Designing a minibinder for a STAS/SEC14 domain-containing protein

A tryptophan is the only aromatic residue in the binding site on this STAS/SEC14 domain-containing protein from a Myxococcales bacterium. It sits near the end of a largely hydrophobic helix, and the site extends to nearby loops and an arginine on another helix.

Target sequence: MPSPSELDSLLDHPWILRTYAPVYVMRFPAEPDDATLDAFCAARERWAQRARFSCAWVCDMSQLRTMPSAKQRRMFAEHLGRFEPHDVAWNHGSAIVAPNAVIKGALTAVFWMAPPKFPNQAFGSFDDALAWAKAQLAAPMSERAAG

Starting binder: DRDAAEFAYDIIFDALDDPPIEFDDEGRRLFFQFLRRLIRLFRDFRGRKRTRRSIRRFRRRAERLKAEFLRQVQRHRRRRRR

Folding the sequences together gives this model.
Amino acid sequence: MPSPSELDSLLDHPWILRTYAPVYVMRFPAEPDDATLDAFCAARERWAQRARFSCAWVCDMSQLRTMPSAKQRRMFAEHLGRFEPHDVAWNHGSAIVAPNAVIKGALTAVFWMAPPKFPNQAFGSFDDALAWAKAQLAAPMSERAAG
Amino acid sequence: DRDAAEFAYDIIFDALDDPPIEFDDEGRRLFFQFLRRLIRLFRDFRGRKRTRRSIRRFRRRAERLKAEFLRQVQRHRRRRRR
């Protein structure tokens, strides 16, 4: 089984920070473009084919100046759907850093209306999100919340 | 399920495309009112038999809640313009 460091080259993408691996950070820029988003989704899906270890993710939207377009949101949602088997098997939790209280509330509402099959939580700061993700990773998978 | 998550995500975030990502106090209040009504609608739907007809009716009701929210925000913004 490959170690996390053996797969680092598959996550070589400008939005991915591996500083806290196996807590991975996906940091959106202020105005994400379609091509770079598509490349992120493809890279992460290729990584998932080989990554067989406990992990957690931080999706950092704190720098977003404008909402991603409907096309970008659909593209990312389709990626998350294809990625879900990996999340269910290996992801101890996804923390989402919202750019403001409105987006934080919106994400929280989505999670209440359609609970994910693995832990998800919205935060107002990167530090809180990172601390939560680390704590989730330290806990056994059998104790994580289902949907 | 995945379809419900995708629809919840789309209905909420499509509602944010027209208004700016930042709201004044009234805009935020209207948005959270919209969210509470959507949550109630989703919760009520979970207790119902899932047929093509009931799913279409549910989605139509959600779209009407979104349309109402957008009209309220638009009316509020018009009152504020100079």

All structures and binding outcomes here are computer predictions based on a model's assessment of the interface, and none is measured.

At the start, binder helix 1 lies across target R73, A106 and M113, the following loop meets target M67, V102 and I103, and helix 2 runs from target V102 to M113. Each mutant is made from the best design so far and compared with it. In what follows, L64 and residues numbered 65 or higher belong to the target; all others belong to the binder.

1. R2Y/A8D/I12T changes helix 1, where A8 rests on target M113, I12 touches A106 and M113, and R2 has no stable partner. The mutant scores far below the start. No reliable bound structure emerges, but polar side chains probably suit this hydrophobic patch poorly.

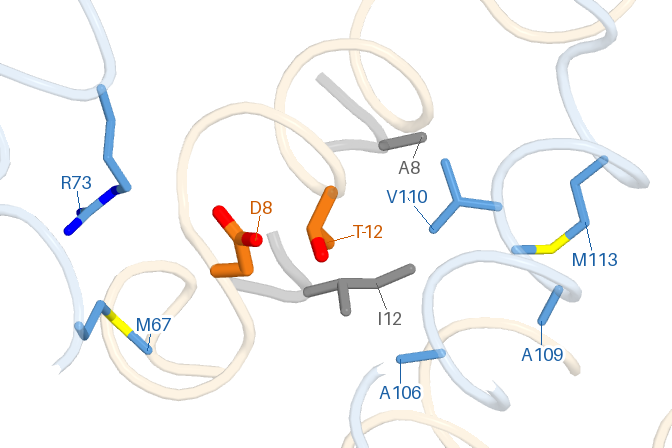
I12T and A8D near target A106 and M113, with old side chains gray, new ones orange and target residues blue. These views use one predicted model apiece and draw its polar contacts as dashes; the text follows the consensus of the predictions, so the two can differ.

2. R2K/A5K/L38V/F42Y alters the unengaged R2, an alanine that grazes target V110 and A114, and two helix 2 residues lying against M113. Predicted affinity falls. K5 reaches A114 and Y42 keeps M113, but V38 loses contact, and I12, I39 and R46 all let go of M113. Thinner coverage of that methionine may contribute.

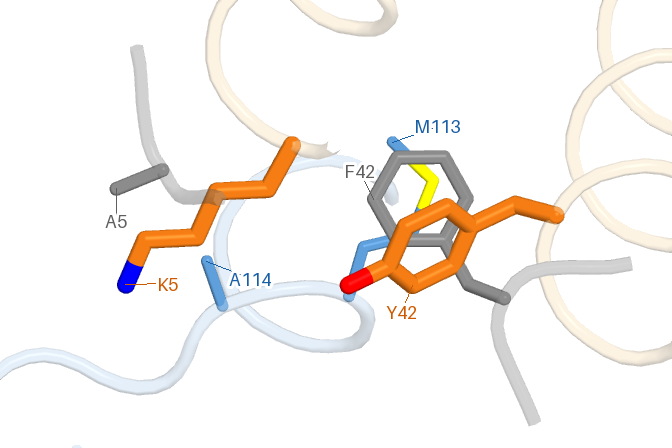
F42Y and A5K beside target M113 and A114.

3. I12W/D17M/F42Y/R46N replaces I12 and F42, both on target M113, along with D17, salt-bridged to R73, and R46, hydrogen-bonded to the backbone of W112 and M113. The calculation strongly disfavors it and cannot place the binder with confidence. One possibility is that tryptophan is too bulky for the space at position 12.

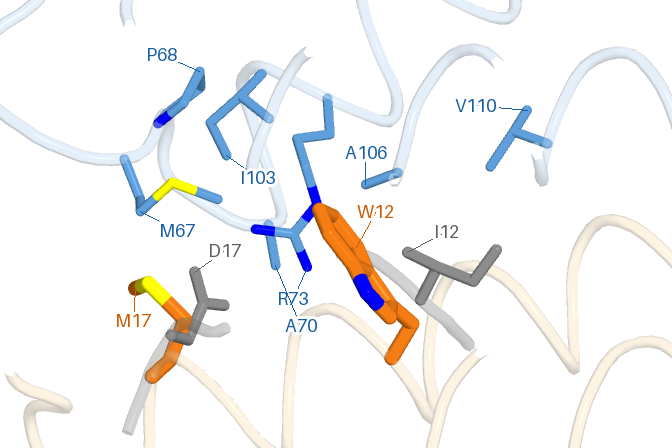
I12W and D17M with target M67, R73 and A106.

4. P20G/E22N/R28Q changes two loop residues without steady contacts, plus R28, which leans on target V102 from helix 2. It is predicted to improve binding and becomes the best design so far. Q28 keeps V102, N22 brushes R65, I21 gains L64 and R65, and A5 gains A114. Trading proline for glycine may let the loop settle closer. I12, I39 and R46 lose the same M113 contacts as in mutant 2, so those losses alone are unlikely to explain that result.

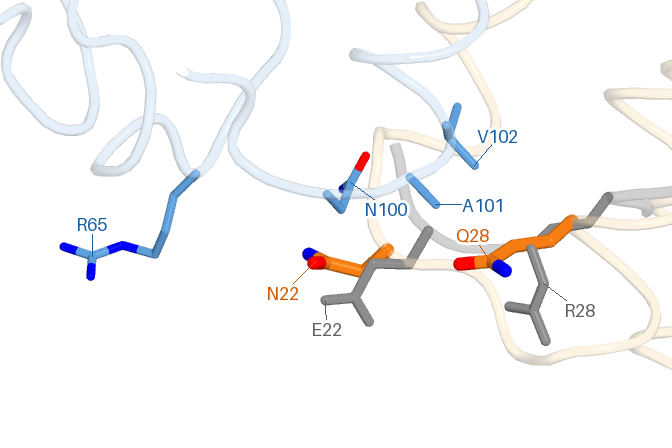
R28Q and E22N near target R65, N100 and V102.

5. In R2K/F23K/R46I, the outgoing R2 lies near the like-charged target K117, loop residue F23 covers V102, and R46 skims W112 and M113. The mutant scores below the best design so far. None of the new side chains holds a contact, and F13 loses A106 and L107. Removing the ring from V102 is a plausible cause.

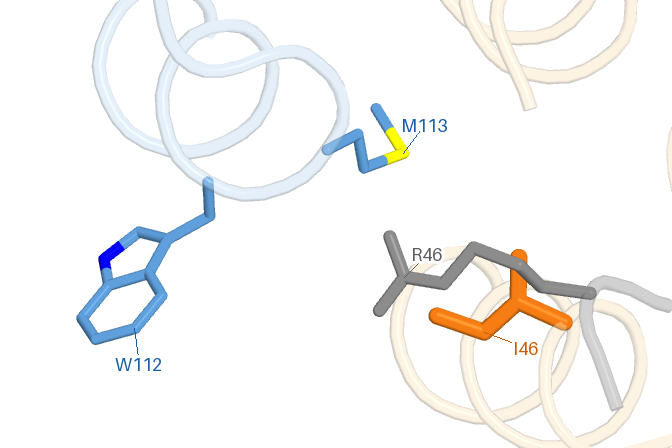
R46I beside target W112 and M113.

6. A5W/F13D/L16D alters the face of helix 1: A5 touches target M113 and A114, F13 spans M67, R73, A106 and L107, and L16 meets M67 and V102. Predicted affinity falls sharply. The model finds no dependable complex, probably because burying carboxylates against nonpolar residues costs them their hydration.

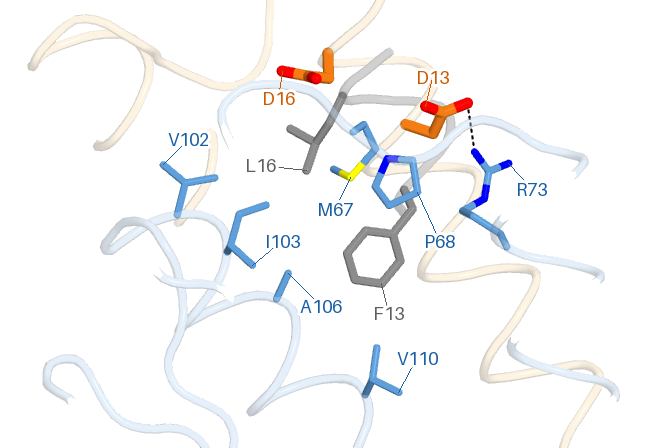
F13D and L16D among target M67, R73, V102 and A106.

7. F13L/L16I/R43M revisits F13 and L16, which share target M67, and changes R43, in light contact with W112. It is predicted to diminish binding. I16 adds I103 and M43 settles on W112, but L13 only grazes M67 and R73, and D14 loses its salt bridge to R73. Leucine may be too small to replace the ring.

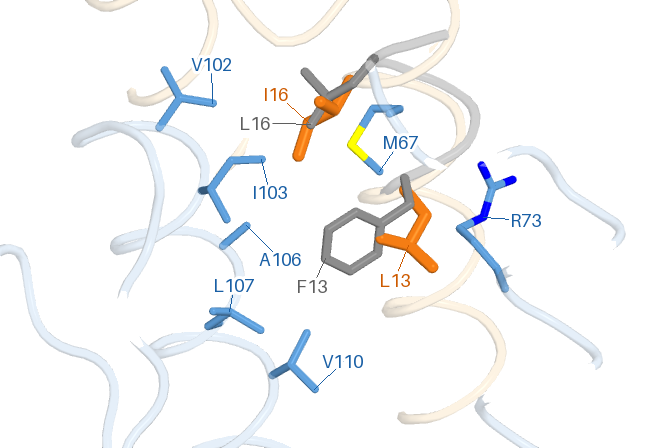
L16I and F13L with target M67, R73, V102 and I103.

8. Y9T/D10E/D17A/R64E replaces Y9, which lies on target V110, and D17, which pairs with R73; D10 and the binder's helix 3 residue R64 have no steady contacts. Predicted affinity rises, and all four mutations are carried forward. E10 now forms a salt bridge with R73, T9 keeps V110, A17 brushes M67, and I39 regains M113. Glutamate's extra methylene plausibly brings the charge within reach, although no mutation is tested alone.

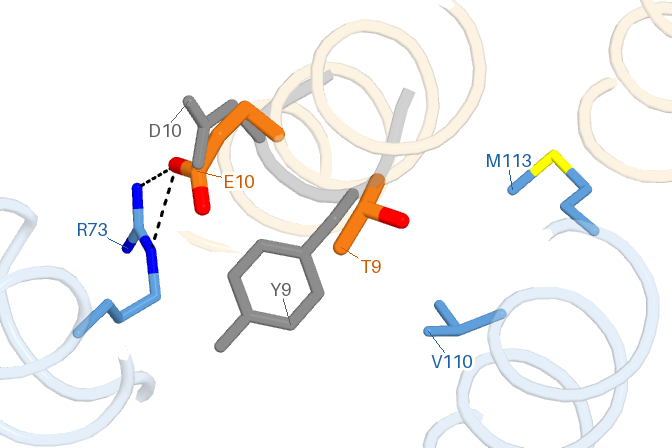
Y9T and D10E near target R73, V110 and M113.

9. E10R/N22Q/F42Y/R43K changes that partner of target R73, along with N22, lightly touching R65 and N100, and F42 and R43, both on W112. The calculation disfavors the mutant. R10 and Q22 make no lasting contact, while K43 keeps W112 and Y42 adds a hydrogen bond to the M113 backbone. Reversing the charge near R73 likely outweighs that gain.

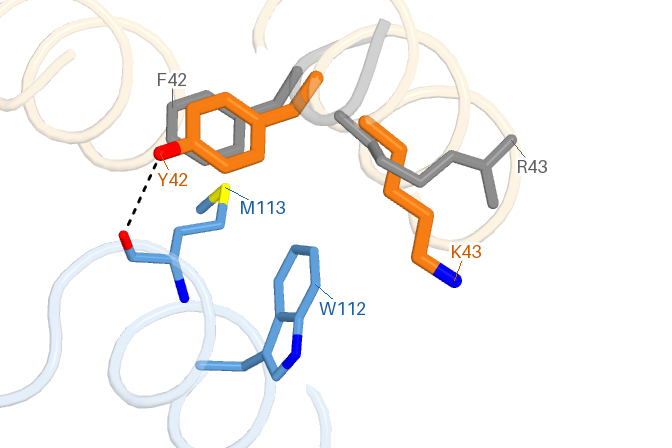
F42Y and R43K beside target W112 and M113.

10. Before A17M/F23G/F42Y/R46K, A17 grazes target M67, F23 covers V102, and F42 and R46 lie against W112. The combination is predicted to impair binding. M17 engages M67 and Y42 again bonds to the M113 backbone, but G23 and K46 lose contact, and I21 slips off L64 and R65. The loop may need a hydrophobic side chain at 23 to stay seated.

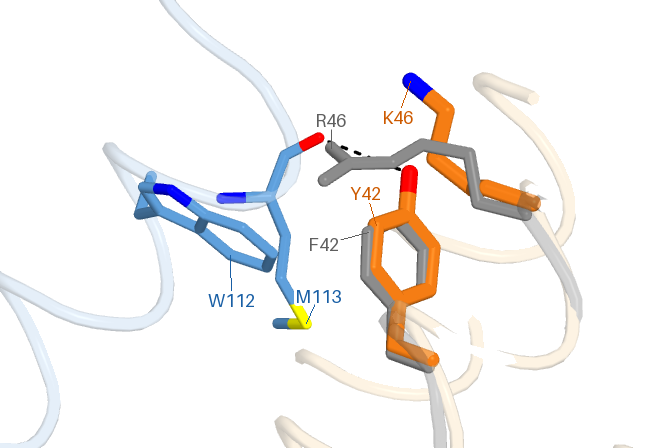
F42Y and R46K with target W112 and M113.

11. R2A/F23L/L41A changes the same ring on target V102 and two residues outside the interface. Predicted affinity is essentially unchanged, and the mutations are not kept. L23 still covers V102, unlike lysine or glycine, which suggests that this position needs hydrophobic bulk but can do without a ring.

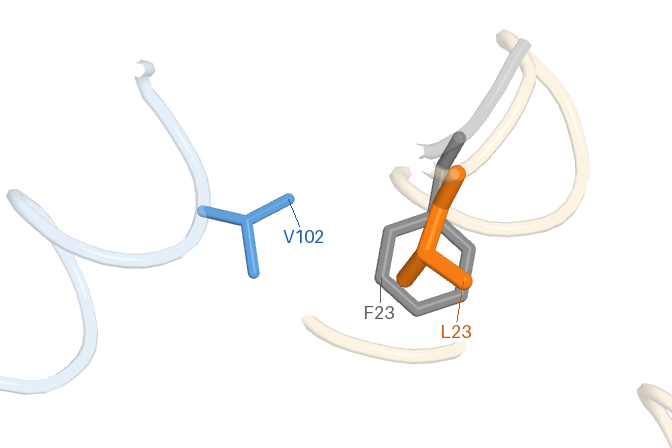
F23L next to target V102.

12. A5P/F31L/L35V/I39E alters A5, on target M113, and a stripe along helix 2: F31 on V102 and A106, L35 on A109, and I39 on A109, W112 and M113. The mutant scores far below the best design so far. P5 shifts to A114, L31 keeps only V102, V35 scarcely reaches A109, and E39 retains only W112. Smaller or charged residues probably leave the target helix poorly covered, and proline may also disturb helix 1.

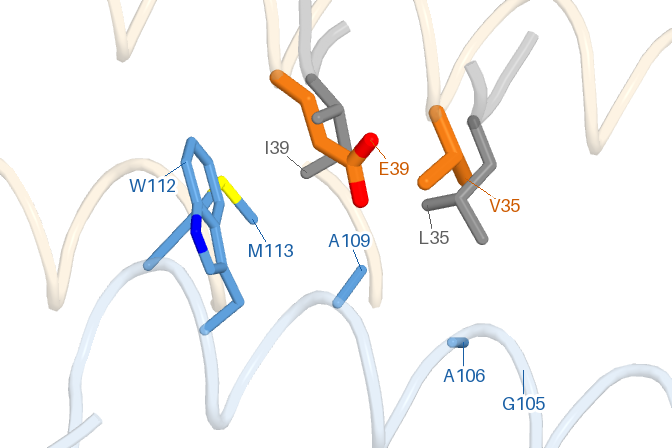
I39E and L35V near target A109, W112 and M113.

13. A5V/L16D/I39K replaces A5 on target M113, L16 on M67 and V102, and I39 on A109, W112 and M113. It is predicted to diminish binding greatly. V5 moves to A114, D16 has no stable partner, K39 holds only W112, and L35 loses A109. The likely problem is charge at two hydrophobic positions.

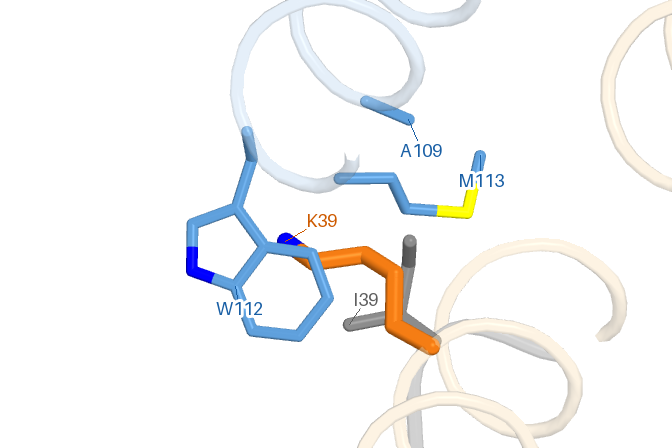
I39K with target A109, W112 and M113.

14. E10Q/I21Y/Q28R changes E10, paired with target R73, Q28 on V102, and I21, which nestles among L64, R65, M67 and I103 with a backbone hydrogen bond to N100. Predicted affinity falls. Y21 makes broad contact and hydrogen-bonds to the backbone of L64, R65 and T66, and R28 keeps V102, but Q10 leaves R73. The lost salt bridge may cost more than the tyrosine returns.

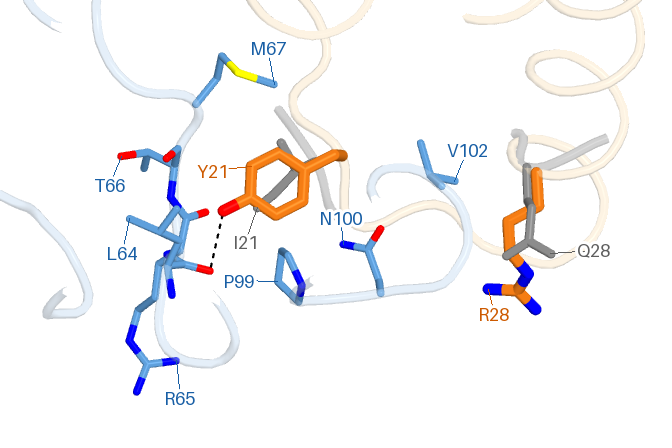
I21Y and Q28R among target L64, R65, T66, N100 and V102.

15. In F13H/A17F/L35F/R46K, the original F13 contacts target M67, R73 and V110, A17 skims M67, L35 covers A109, and R46 meets W112. The mutant is heavily disfavored by the calculation. F17 reaches M67, but H13 merely brushes R73, F35 shifts to V102, G105 and A106, K46 disengages, and D14 loses its salt bridge. A more polar ring at 13 and added bulk elsewhere may unseat both helices.

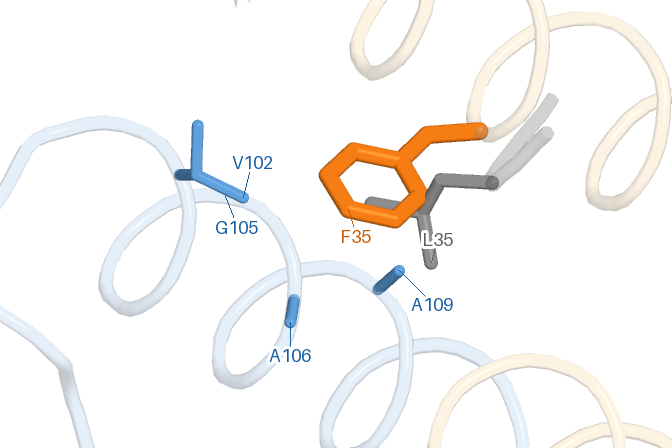
L35F near target V102, G105, A106 and A109.

16. T9Y/A17D/F31I/I39E restores two starting residues, near target V110 and M67, while replacing F31 on V102 and A106 and I39 on A109, W112 and M113. Predicted affinity falls steeply. Y9 keeps V110 and D17 pairs with R73 as E10 releases it, while I31 loses A106 and E39 loses A109. The parallel with mutant 12 points to the helix 2 mutations, though the reversions may contribute.

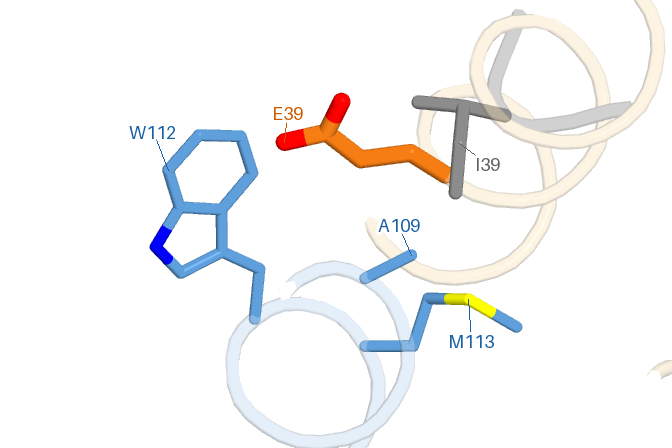
I39E beside target A109, W112 and M113.

17. E6A/T9S/N22D/G27E changes T9 on target V110, N22 at the fringe of R65 and N100, and two helical residues without steady contacts. It scores about level with the best design so far, which stays in place. S9 still touches V110, while A6, D22 and E27 have no stable partners, so these positions appear tolerant.

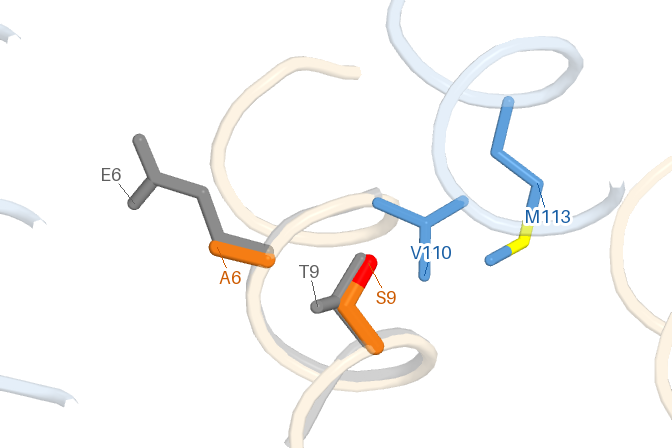
T9S and E6A with target V110 and M113.

18. T9V/F13D/N22Y alters T9 on target V110, F13 on M67, R73 and V110, and N22 near R65 and N100. It is predicted to impair binding. V9 keeps V110, Y22 lies on N100 and V102, and D13 forms a salt bridge with R73, but E10 and D14 lose theirs. The new ion pair seems only to displace existing ones, at the price of the ring's hydrophobic packing.

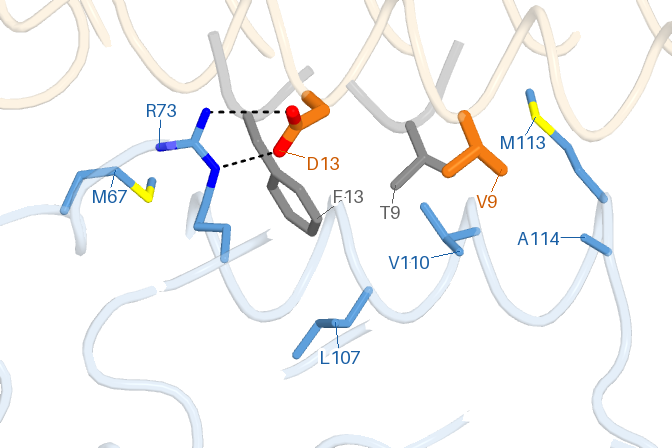
F13D and T9V near target M67, R73 and V110.

The overall best design is mutant 8, which combines P20G/E22N/R28Q with Y9T/D10E/D17A/R64E. It scores far above the start, and its interface is predicted with confidence.

Final binder: DRDAAEFATEIIFDALADPGINFDDEGQRLFFQFLRRLIRLFRDFRGRKRTRRSIRRFRRRAEELKAEFLRQVQRHRRRRRR

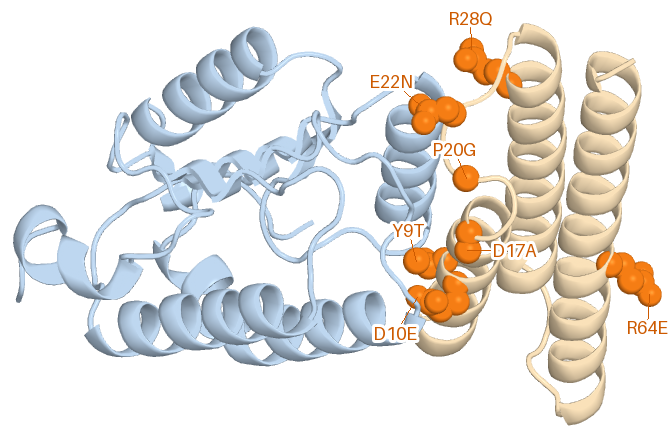
The final complex, with the target pale blue, the binder pale orange and side chains that differ from the start as orange spheres.

The predictions favor a continuous hydrophobic face against the target helix from V102 to M113, although each position's role is inferred from mutations made in groups. On binder helix 1, that means a small A8 at target M113, I12 at A106, the F13 ring across M67, R73 and V110, and L16 at M67 and V102. In the loop, I21 fits beside target L64, M67 and I103, and either phenylalanine or leucine at 23 covers V102. On helix 2, the favored F31, L35, I39 and F42 supply nonpolar bulk from target V102, over the small A106 and A109, to W112 and M113. Acidic residues at binder positions 10 and 14 complete the interface by pairing with target R73.

The calculation disfavors designs that put charge at binder positions 8, 13, 16, 23 or 39, replace I12 or F13, shrink F31, or remove the acid at 10. Every mutant containing F42Y also scores below its parent, whereas positions 6, 9, 22, 27 and 41 appear to allow some variation. An extra hydrogen bond or a wider contact is not predicted to help when it comes at the expense of the hydrophobic face or the salt bridges to target R73.